# Designing a minibinder against DinB

The target is the bacterial damage-inducible protein DinB.

Target sequence: MEPLLVEAFRYNKWANLHLLDVCGSFTDEQLQMTAPGTYGTIASTFFHLVAAEQRYLKRLGRGEPQINERNDPFPGIAALRQHAARSGDELIAIAPNVSPDEAHESHTGREGAVKLYSGVVVIQALHHGNDHRTHICTILGHNGLTYGDMDVWAYGDATGGIVRTGAT

Starting binder sequence: MSEEFEKALRELDAELAAQIPDDDELAYDYYDYHFHRLTRQLSAAETKEQYYQVIEDNARYFTDEQLAAIIRLVEKILQ

Predicted structure:
């Protein structure tokens, strides 16, 4: 049985790719949709979600960010999917070997330098993904679009974590 | 909230976020989380007192320069 953190990141990747596939045929107009109480447009939210994974990976010692949602034009859903597949694989690959007590220097607004521990970065990577996928799904629902099931139960069905024991 | 107000908030976000180093993901996320939360609270505010309360409640999360820019935007809304 694999470590639970590996399974958590496998779900994270699966959910990201599923939602990117839902958005893959959207027009530019659809990618600009918003909803009250969410982060931004579908495009800007997905760009932010995927770019952030690369920043978390850099903090954890794994590669350099290749996209920047503040400075780069939106690269399109297909390009984001390629980035999310790579960052998803890298998060899965590092999960067994993260030293949660490894400290890094970071900053929190006016309070200045702080110690940031890798365990918190890992939790943020999972939380941030779920948070922004929820924003994107809220935009879709607000605008009358469907997106299928992307919860952990759907993941379990798709990957064998829920097994029919049917003799019936 | 008006389309012009939302545009002004997005423009301010871009200006302030550009000052944050890309390689400090905590600094990035700390600013991003608190600015997003601030904009939701501003969007829900209806009175002058509520707008200033939102600023006071969030002031500690921003540098003096960031806070000054936020105050200017809110004062423009209240005119």
């Amino acid at each position: 049985m694999e470590p639970l953190l590996v399974e958590a990141f496998r779900y994270n990747k699966w959910a990201n790719l599923h939602l990117l596939d839902v958005c893959g045929s959207f027009t530019d107009e659809q990618l600009q949709m918003t909803a009250p109480g969410t982060y931004g447009t579908i495009a800007s939210t997905f760009f932010h979600l995927v770019a952030a994974e690369q920043r978390y990976l850099k903090r954890l010692g794994r590669g350099e960010p290749q996209i920047n949602e503040r400075n780069d034009p939106f690269p399109g859903i297909a390009a984001l999917r390629q980035h999310a597949a790579r960052s998803g694989d890298e998060l899965i690959a590092i999960a067994p070997n993260v030293s949660p007590d490894e400290a890094h220097e970071s900053h929190t607004g006016r309070e200045g330098a702080v110690k940031l521990y890798s365990g918190v970065v890992v939790i943020q990577a999972l939380h941030h993904g779920n948070d922004h996928r929820t924003h994107i799904c809220t935009i879709l629902g607000h605008n009358g679009l469907t997106y299928g099931d992307m919860d952990v139960w759907a993941y379990g069905d798709a990957t064998g974590g829920i097994v029919r024991t049917g003799a019936t | 909230m008006s389309e012009e107000f939302e545009k002004a908030l997005r423009e301010l976000d871009a200006e302030l976020a550009a000052q944050i180093p890309d390689d400090d993901e905590l600094a990035y996320d700390y600013y991003d989380y608190h600015f997003h939360r601030l904009t939701r609270q501003l969007s829900a505010a209806e009175t002058k007192e509520q707008y200033y309360q939102v600023i006071e409640d969030n002031a500690r999360y921003f540098t003096d320069e960031q806070l000054a820019a936020i105050i200017r935007l809110v004062e423009k809304i209240l005119q």

All structures and outcomes here are computed predictions, not laboratory measurements.

## Trial 1

What does Asp24Ser/Tyr28Asn/Arg60Glu/Asp64Glu do to the starting binder?

Prediction: The set is predicted to be very harmful, leaving no reliable binding pose. Binder Asp24 normally engages target Arg59, Ser106 and His107, while Tyr28 lies against target His48, Arg55 and Arg70. Shrinking both may weaken the interface, but the other mutations, near target Arg110, could share the blame.

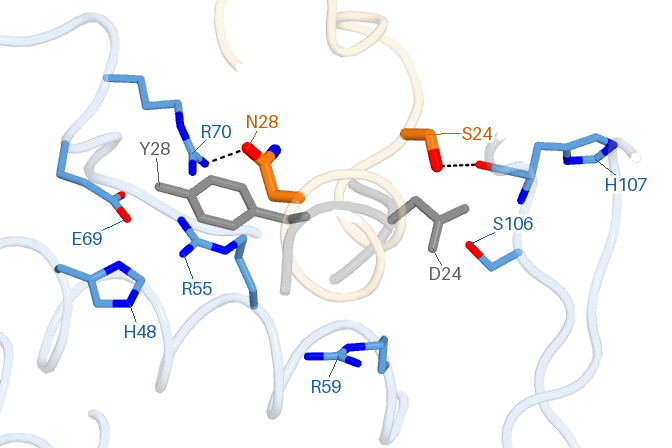
Binder Tyr28Asn/Asp24Ser, with old side chains gray, new ones orange, and target residues including His48, Arg55 and Arg59 blue. The close-ups each come from a single predicted structure, whose polar contacts are dashed; the text goes by what most predictions agree on, which may be fewer bonds.

## Trial 2

What happens with Asp24Arg alone?

Prediction: This is predicted to be very harmful, and the binder's placement becomes uncertain. The loop aspartate forms a salt bridge with target Arg59, so a longer, positive side chain probably brings repulsion or crowding.

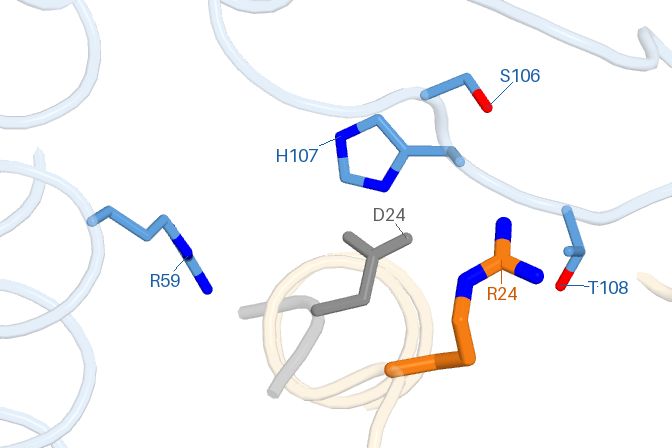
Binder Asp24Arg with target Arg59, Ser106, His107 and Thr108.

## Trial 3

How does the same loop respond to Asp22Trp/Glu25Gly?

Prediction: The pair is predicted to be harmful. Binder Asp22 and Glu25 originally form salt bridges with target Arg70 and Arg59, respectively. Both charges go, and glycine may loosen the loop, but there is no trustworthy pose from which to read new contacts.

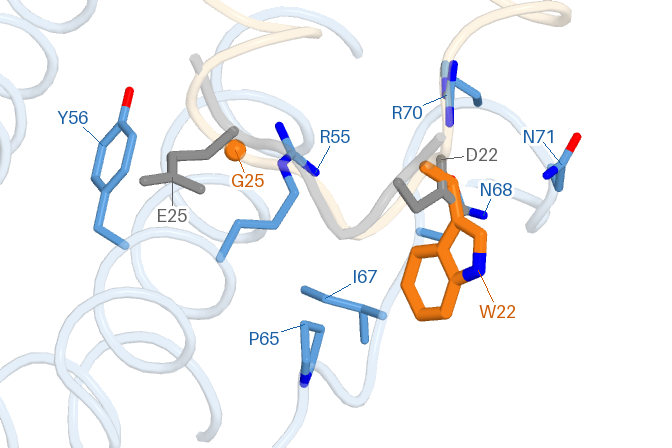
Binder Asp22Trp/Glu25Gly with target Tyr56, Pro65, Asn68 and Arg70.

## Trial 4

What should we expect from Ala17Gln/His36Trp?

Prediction: These mutations are predicted to be harmless but bring no gain, and they are not kept. Binder residue 17 retains its backbone hydrogen bond to target Arg70. In helix 2, Trp36 keeps histidine's contact with target Tyr39 and also reaches His135. Losses elsewhere, including binder Asp24's salt bridge, may offset this.

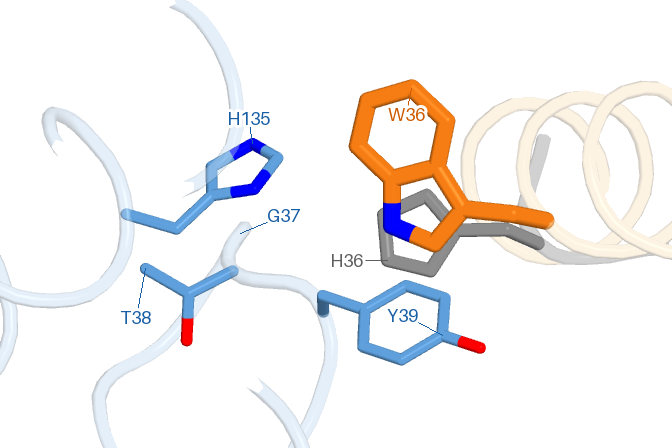
Binder His36Trp with target Thr38, Tyr39 and His135.

## Trial 5

Does Ala17Val/Leu26Glu change anything?

Prediction: The effect is predicted to be neutral, so the starting design stays. Val17 in helix 1 adds packing against target Arg70. Binder Glu26 still touches target Ser106 but loses leucine's contacts with Thr108 and Leu116. The gain and loss may cancel.

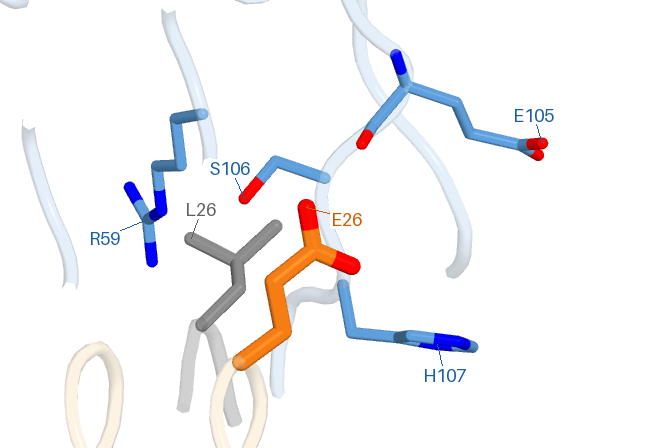
Binder Leu26Glu with target Arg59 and Ser106, the old binder laid onto the new pose.

## Trial 6

How does Ala17Gln/Glu25Phe/Asp29Phe/Asp32Phe fare?

Prediction: It is predicted to be very harmful, with no dependable pose. Binder Glu25 gives up its salt bridge to target Arg59, Asp29 its hydrogen bonds to target Tyr56 and Gln124, and Asp32 those to target Tyr39 and His48. Bulky nonpolar rings probably suit this polar surface poorly, though no single mutation can be blamed.

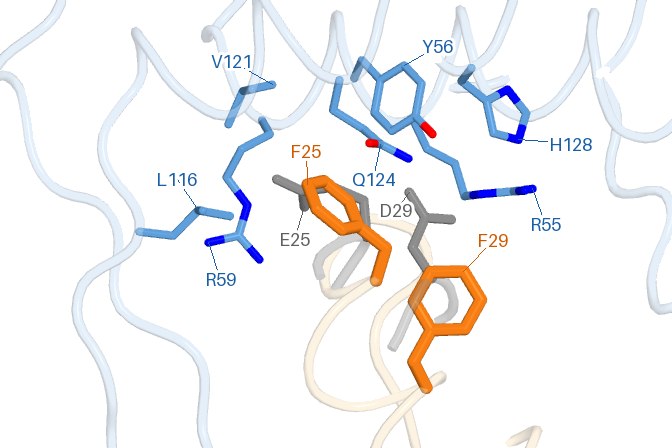
Binder Glu25Phe/Asp29Phe with target Arg55, Tyr56, Arg59 and Gln124.

## Trial 7

What does Asp22Trp do by itself?

Prediction: Alone, it is predicted to be helpful, giving the best design so far. The loop trades a salt bridge to target Arg70 for packing against Pro65 and Asn68, which plausibly suit a broad ring. Binder Asp13 and Asp32 now pair with target Arg70, and binder Asp23 with target Lys58. The comparison points to Glu25Gly as the liability in trial 3.

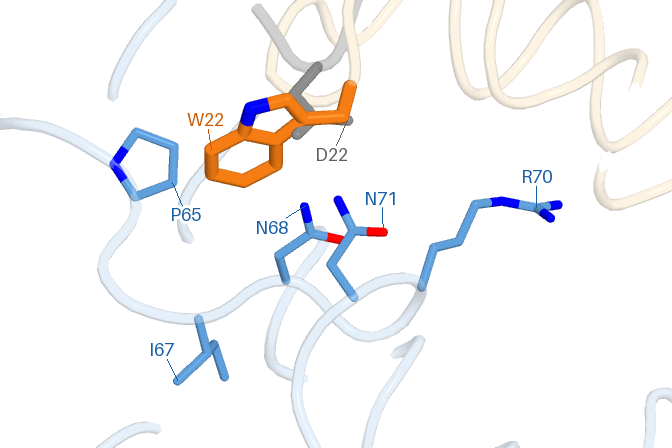
Binder Asp22Trp with target Pro65, Asn68 and Arg70.

## Trial 8

With Trp22 carried forward, what comes of Ala59Leu?

Prediction: The mutation is predicted to be harmless, with no benefit, and is dropped. Either side chain at this helix 3 position only grazes target Arg110, so the extra bulk apparently finds little to hold.

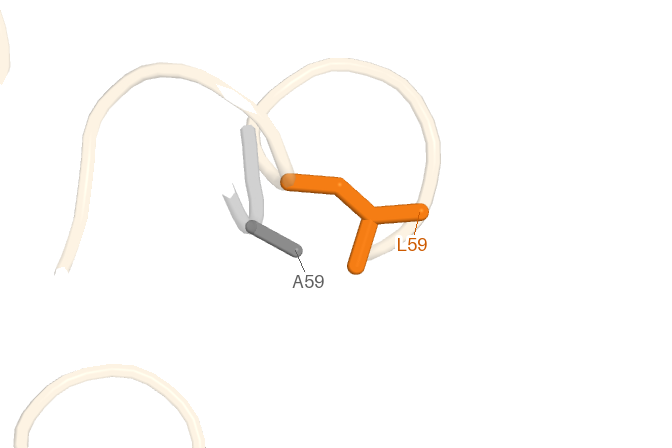
Binder Ala59Leu, with no target residue close enough to draw.

## Trial 9

What about Tyr30His/Tyr31Asp in helix 2?

Prediction: Together they are predicted to be very harmful. Binder Asp31 gains a salt bridge to target Arg70, but His30 only brushes target Thr108, where tyrosine rests. Binder Tyr28 also loses its hydrogen bond to target Arg70, and Leu26 its contact with target Leu116. The new charge pair seemingly cannot repay these losses.

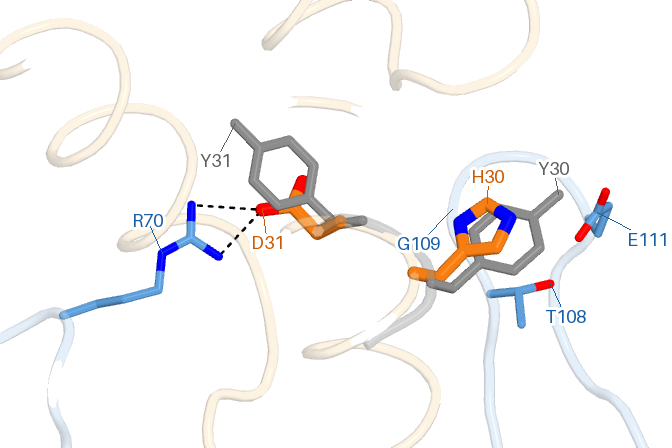
Binder Tyr30His/Tyr31Asp with target Arg70, Thr108 and Gly109.

## Trial 10

Where does Phe62Val/Asp64Lys take the design?

Prediction: This pair is predicted to be very harmful, and no clear pose emerges. Target Arg110 ordinarily meets the backbone of binder Phe62 and the charge of Asp64 in helix 4. Lysine may repel that arginine, while valine may reshape the preceding loop.

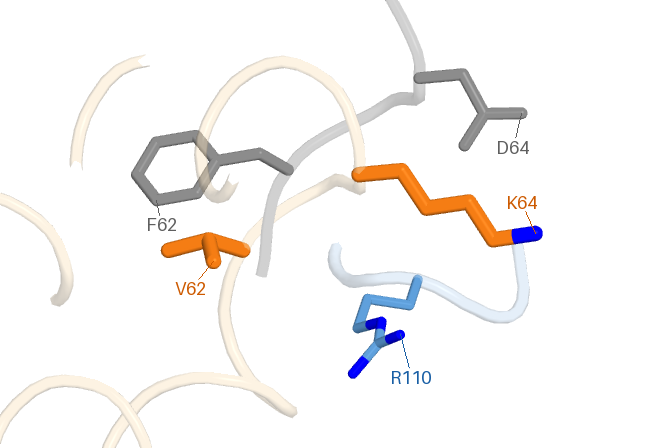
Binder Asp64Lys/Phe62Val with target Arg110.

## Trial 11

What follows from Glu25Ala/Ala27Gln, where the loop enters helix 2?

Prediction: The combination is predicted to be helpful, and both mutations join the best design so far. Binder Ala25 forfeits the salt bridge to target Arg59 but still rests on Arg55 and Tyr56. Binder Gln27 packs against target His107, which alanine scarcely reaches, and binder Thr63 gains contact with target Gly109. Better packing may explain the gain, though neither mutation is tested alone.

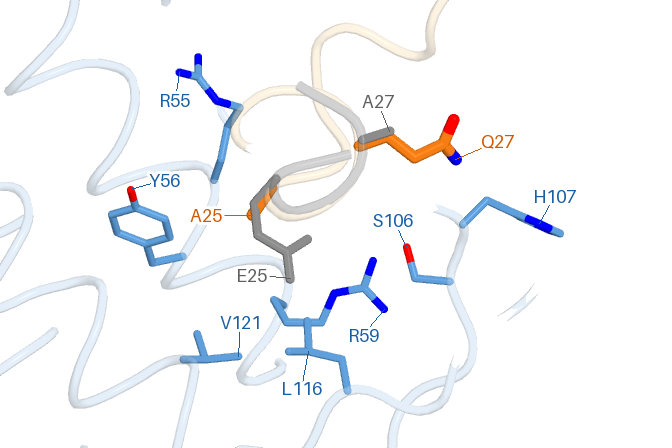
Binder Glu25Ala/Ala27Gln with target Arg55, Tyr56, Arg59 and His107.

## Trial 12

How does Trp22Tyr/Gln27Leu/Tyr28Asn/Tyr30Gln compare with that design?

Prediction: The set is predicted to be harmful. Binder Tyr22 loses target Pro65, and Leu27 shifts from target His107 to Thr108. Binder Asn28 keeps a hydrogen bond to target Arg70 but sheds much of the ring's packing, while Gln30 has no stable partner. Reduced aromatic surface is a plausible cause.

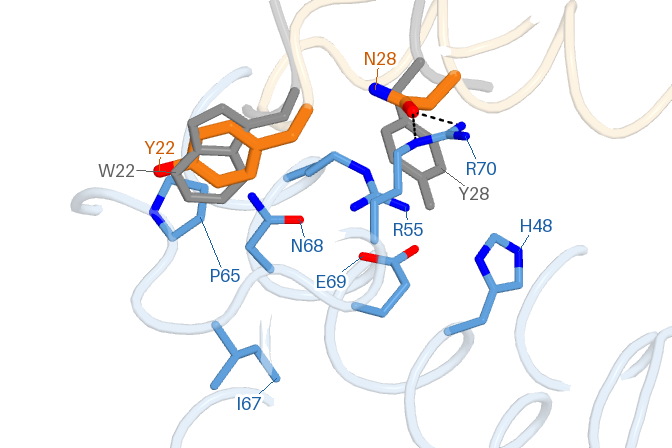
Binder Tyr28Asn/Trp22Tyr with target His48, Arg55, Pro65 and Arg70.

## Trial 13

Does Phe62Met/Thr63Gln matter in the loop before helix 4?

Prediction: It is predicted to be neutral and is not kept. The contacts agree: binder residue 62 still skims target Arg110, and residue 63 still lies against target Gly109.

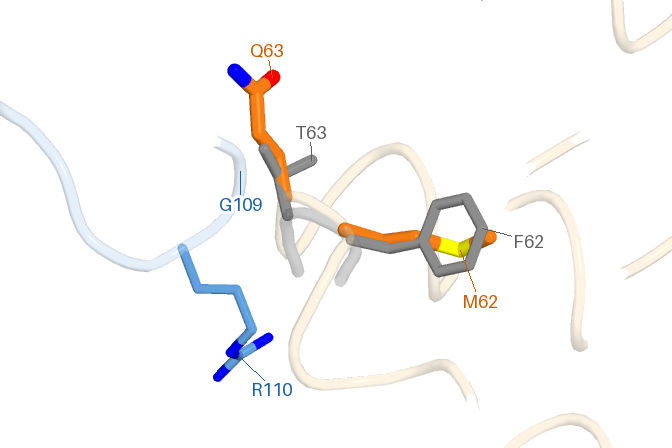
Binder Thr63Gln/Phe62Met with target Gly109 and Arg110.

## Trial 14

What is the effect of Asp29Gly/Arg60Gln?

Prediction: The pair is predicted to be harmless, though no improvement, and is set aside. Binder Gly29 loses aspartate's hydrogen bonds to target Tyr56 and Gln124, while Gln60 gains a backbone hydrogen bond with target Arg110. Either these balance, or Asp29 matters less than its contacts suggest.

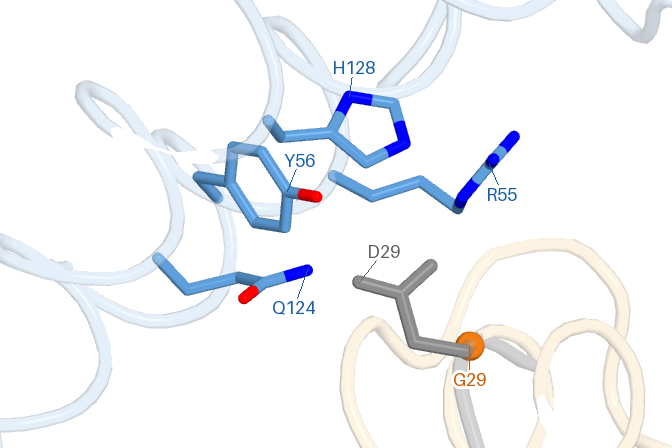
Binder Asp29Gly with target Arg55, Tyr56, Gln124 and His128.

## Trial 15

What results from Ala25Gly/Leu26Ile/His36Phe/Arg72Glu?

Prediction: These mutations are predicted to be helpful as a group, and all are kept. Binder Ile26 holds target Ser106 and Leu116 while exchanging Thr108 for Arg59 and His104. Binder Phe36 extends from target Tyr39 to Thr38 and His135. This wider packing may drive the gain, since binder Gly25 makes only glancing contact and residue 72 has no lasting contact before or after. Given trial 3, glycine's cost seems either outweighed here or dependent on its neighbours.

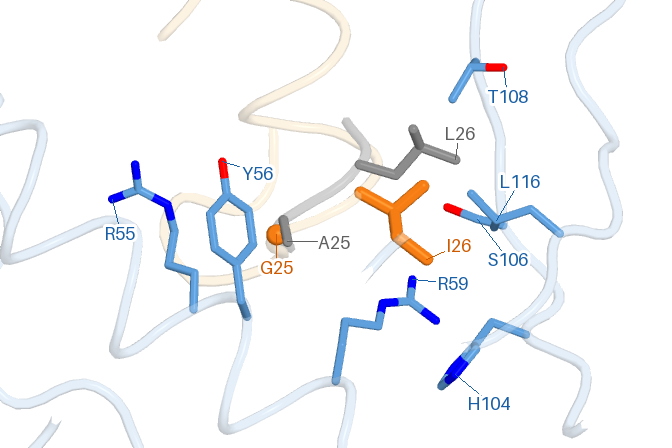
Binder Leu26Ile/Ala25Gly with target Arg59, His104, Ser106 and Leu116.

## What DinB wants from a binder

The overall best design comes from trial 15. It carries Asp22Trp/Glu25Gly/Leu26Ile/Ala27Gln/His36Phe/Arg72Glu and is predicted to be far better than the start, with a confidently modelled interface.

Final binder sequence: MSEEFEKALRELDAELAAQIPWDDGIQYDYYDYHFFRLTRQLSAAETKEQYYQVIEDNARYFTDEQLAAIIELVEKILQ

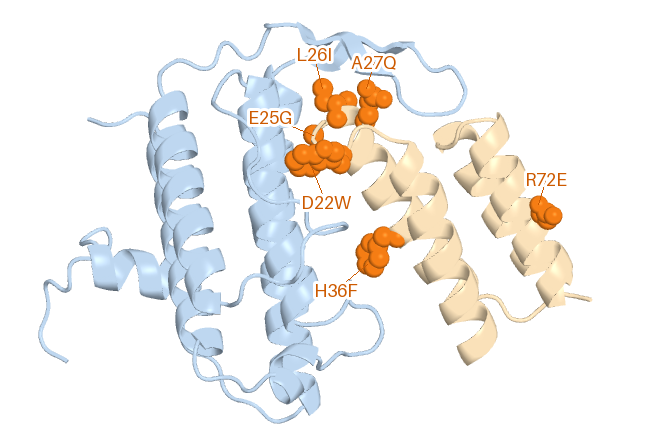
The final complex, with the target pale blue, the binder pale orange and side chains that differ from the start as orange spheres.

The predictions favor an interface carried by binder helix 2 and its preceding loop, with aromatic residues spread along it: Trp22 on target Pro65 and Asn68, Tyr28 on target Arg55 and Arg70, Tyr30 on target Thr108, and Phe36 on target Tyr39 and His135. They also favor aliphatic Ile26 beside target Leu116, and Gln27 reaching target His107. Only Trp22 has its benefit isolated.

Around this packing, the predictions favor acidic binder residues facing the target's positive ones: Asp13 and Asp32 at Arg70, Asp23 at Lys58, Asp24 at Arg59, and Asp64 at Arg110. Binder position 25 can do without its charge.

They disfavor arginine at binder position 24 and, judging from combined mutations, lysine at 64, phenylalanines across 25, 29 and 32, and replacement of Tyr28 or Tyr30 with smaller polar residues.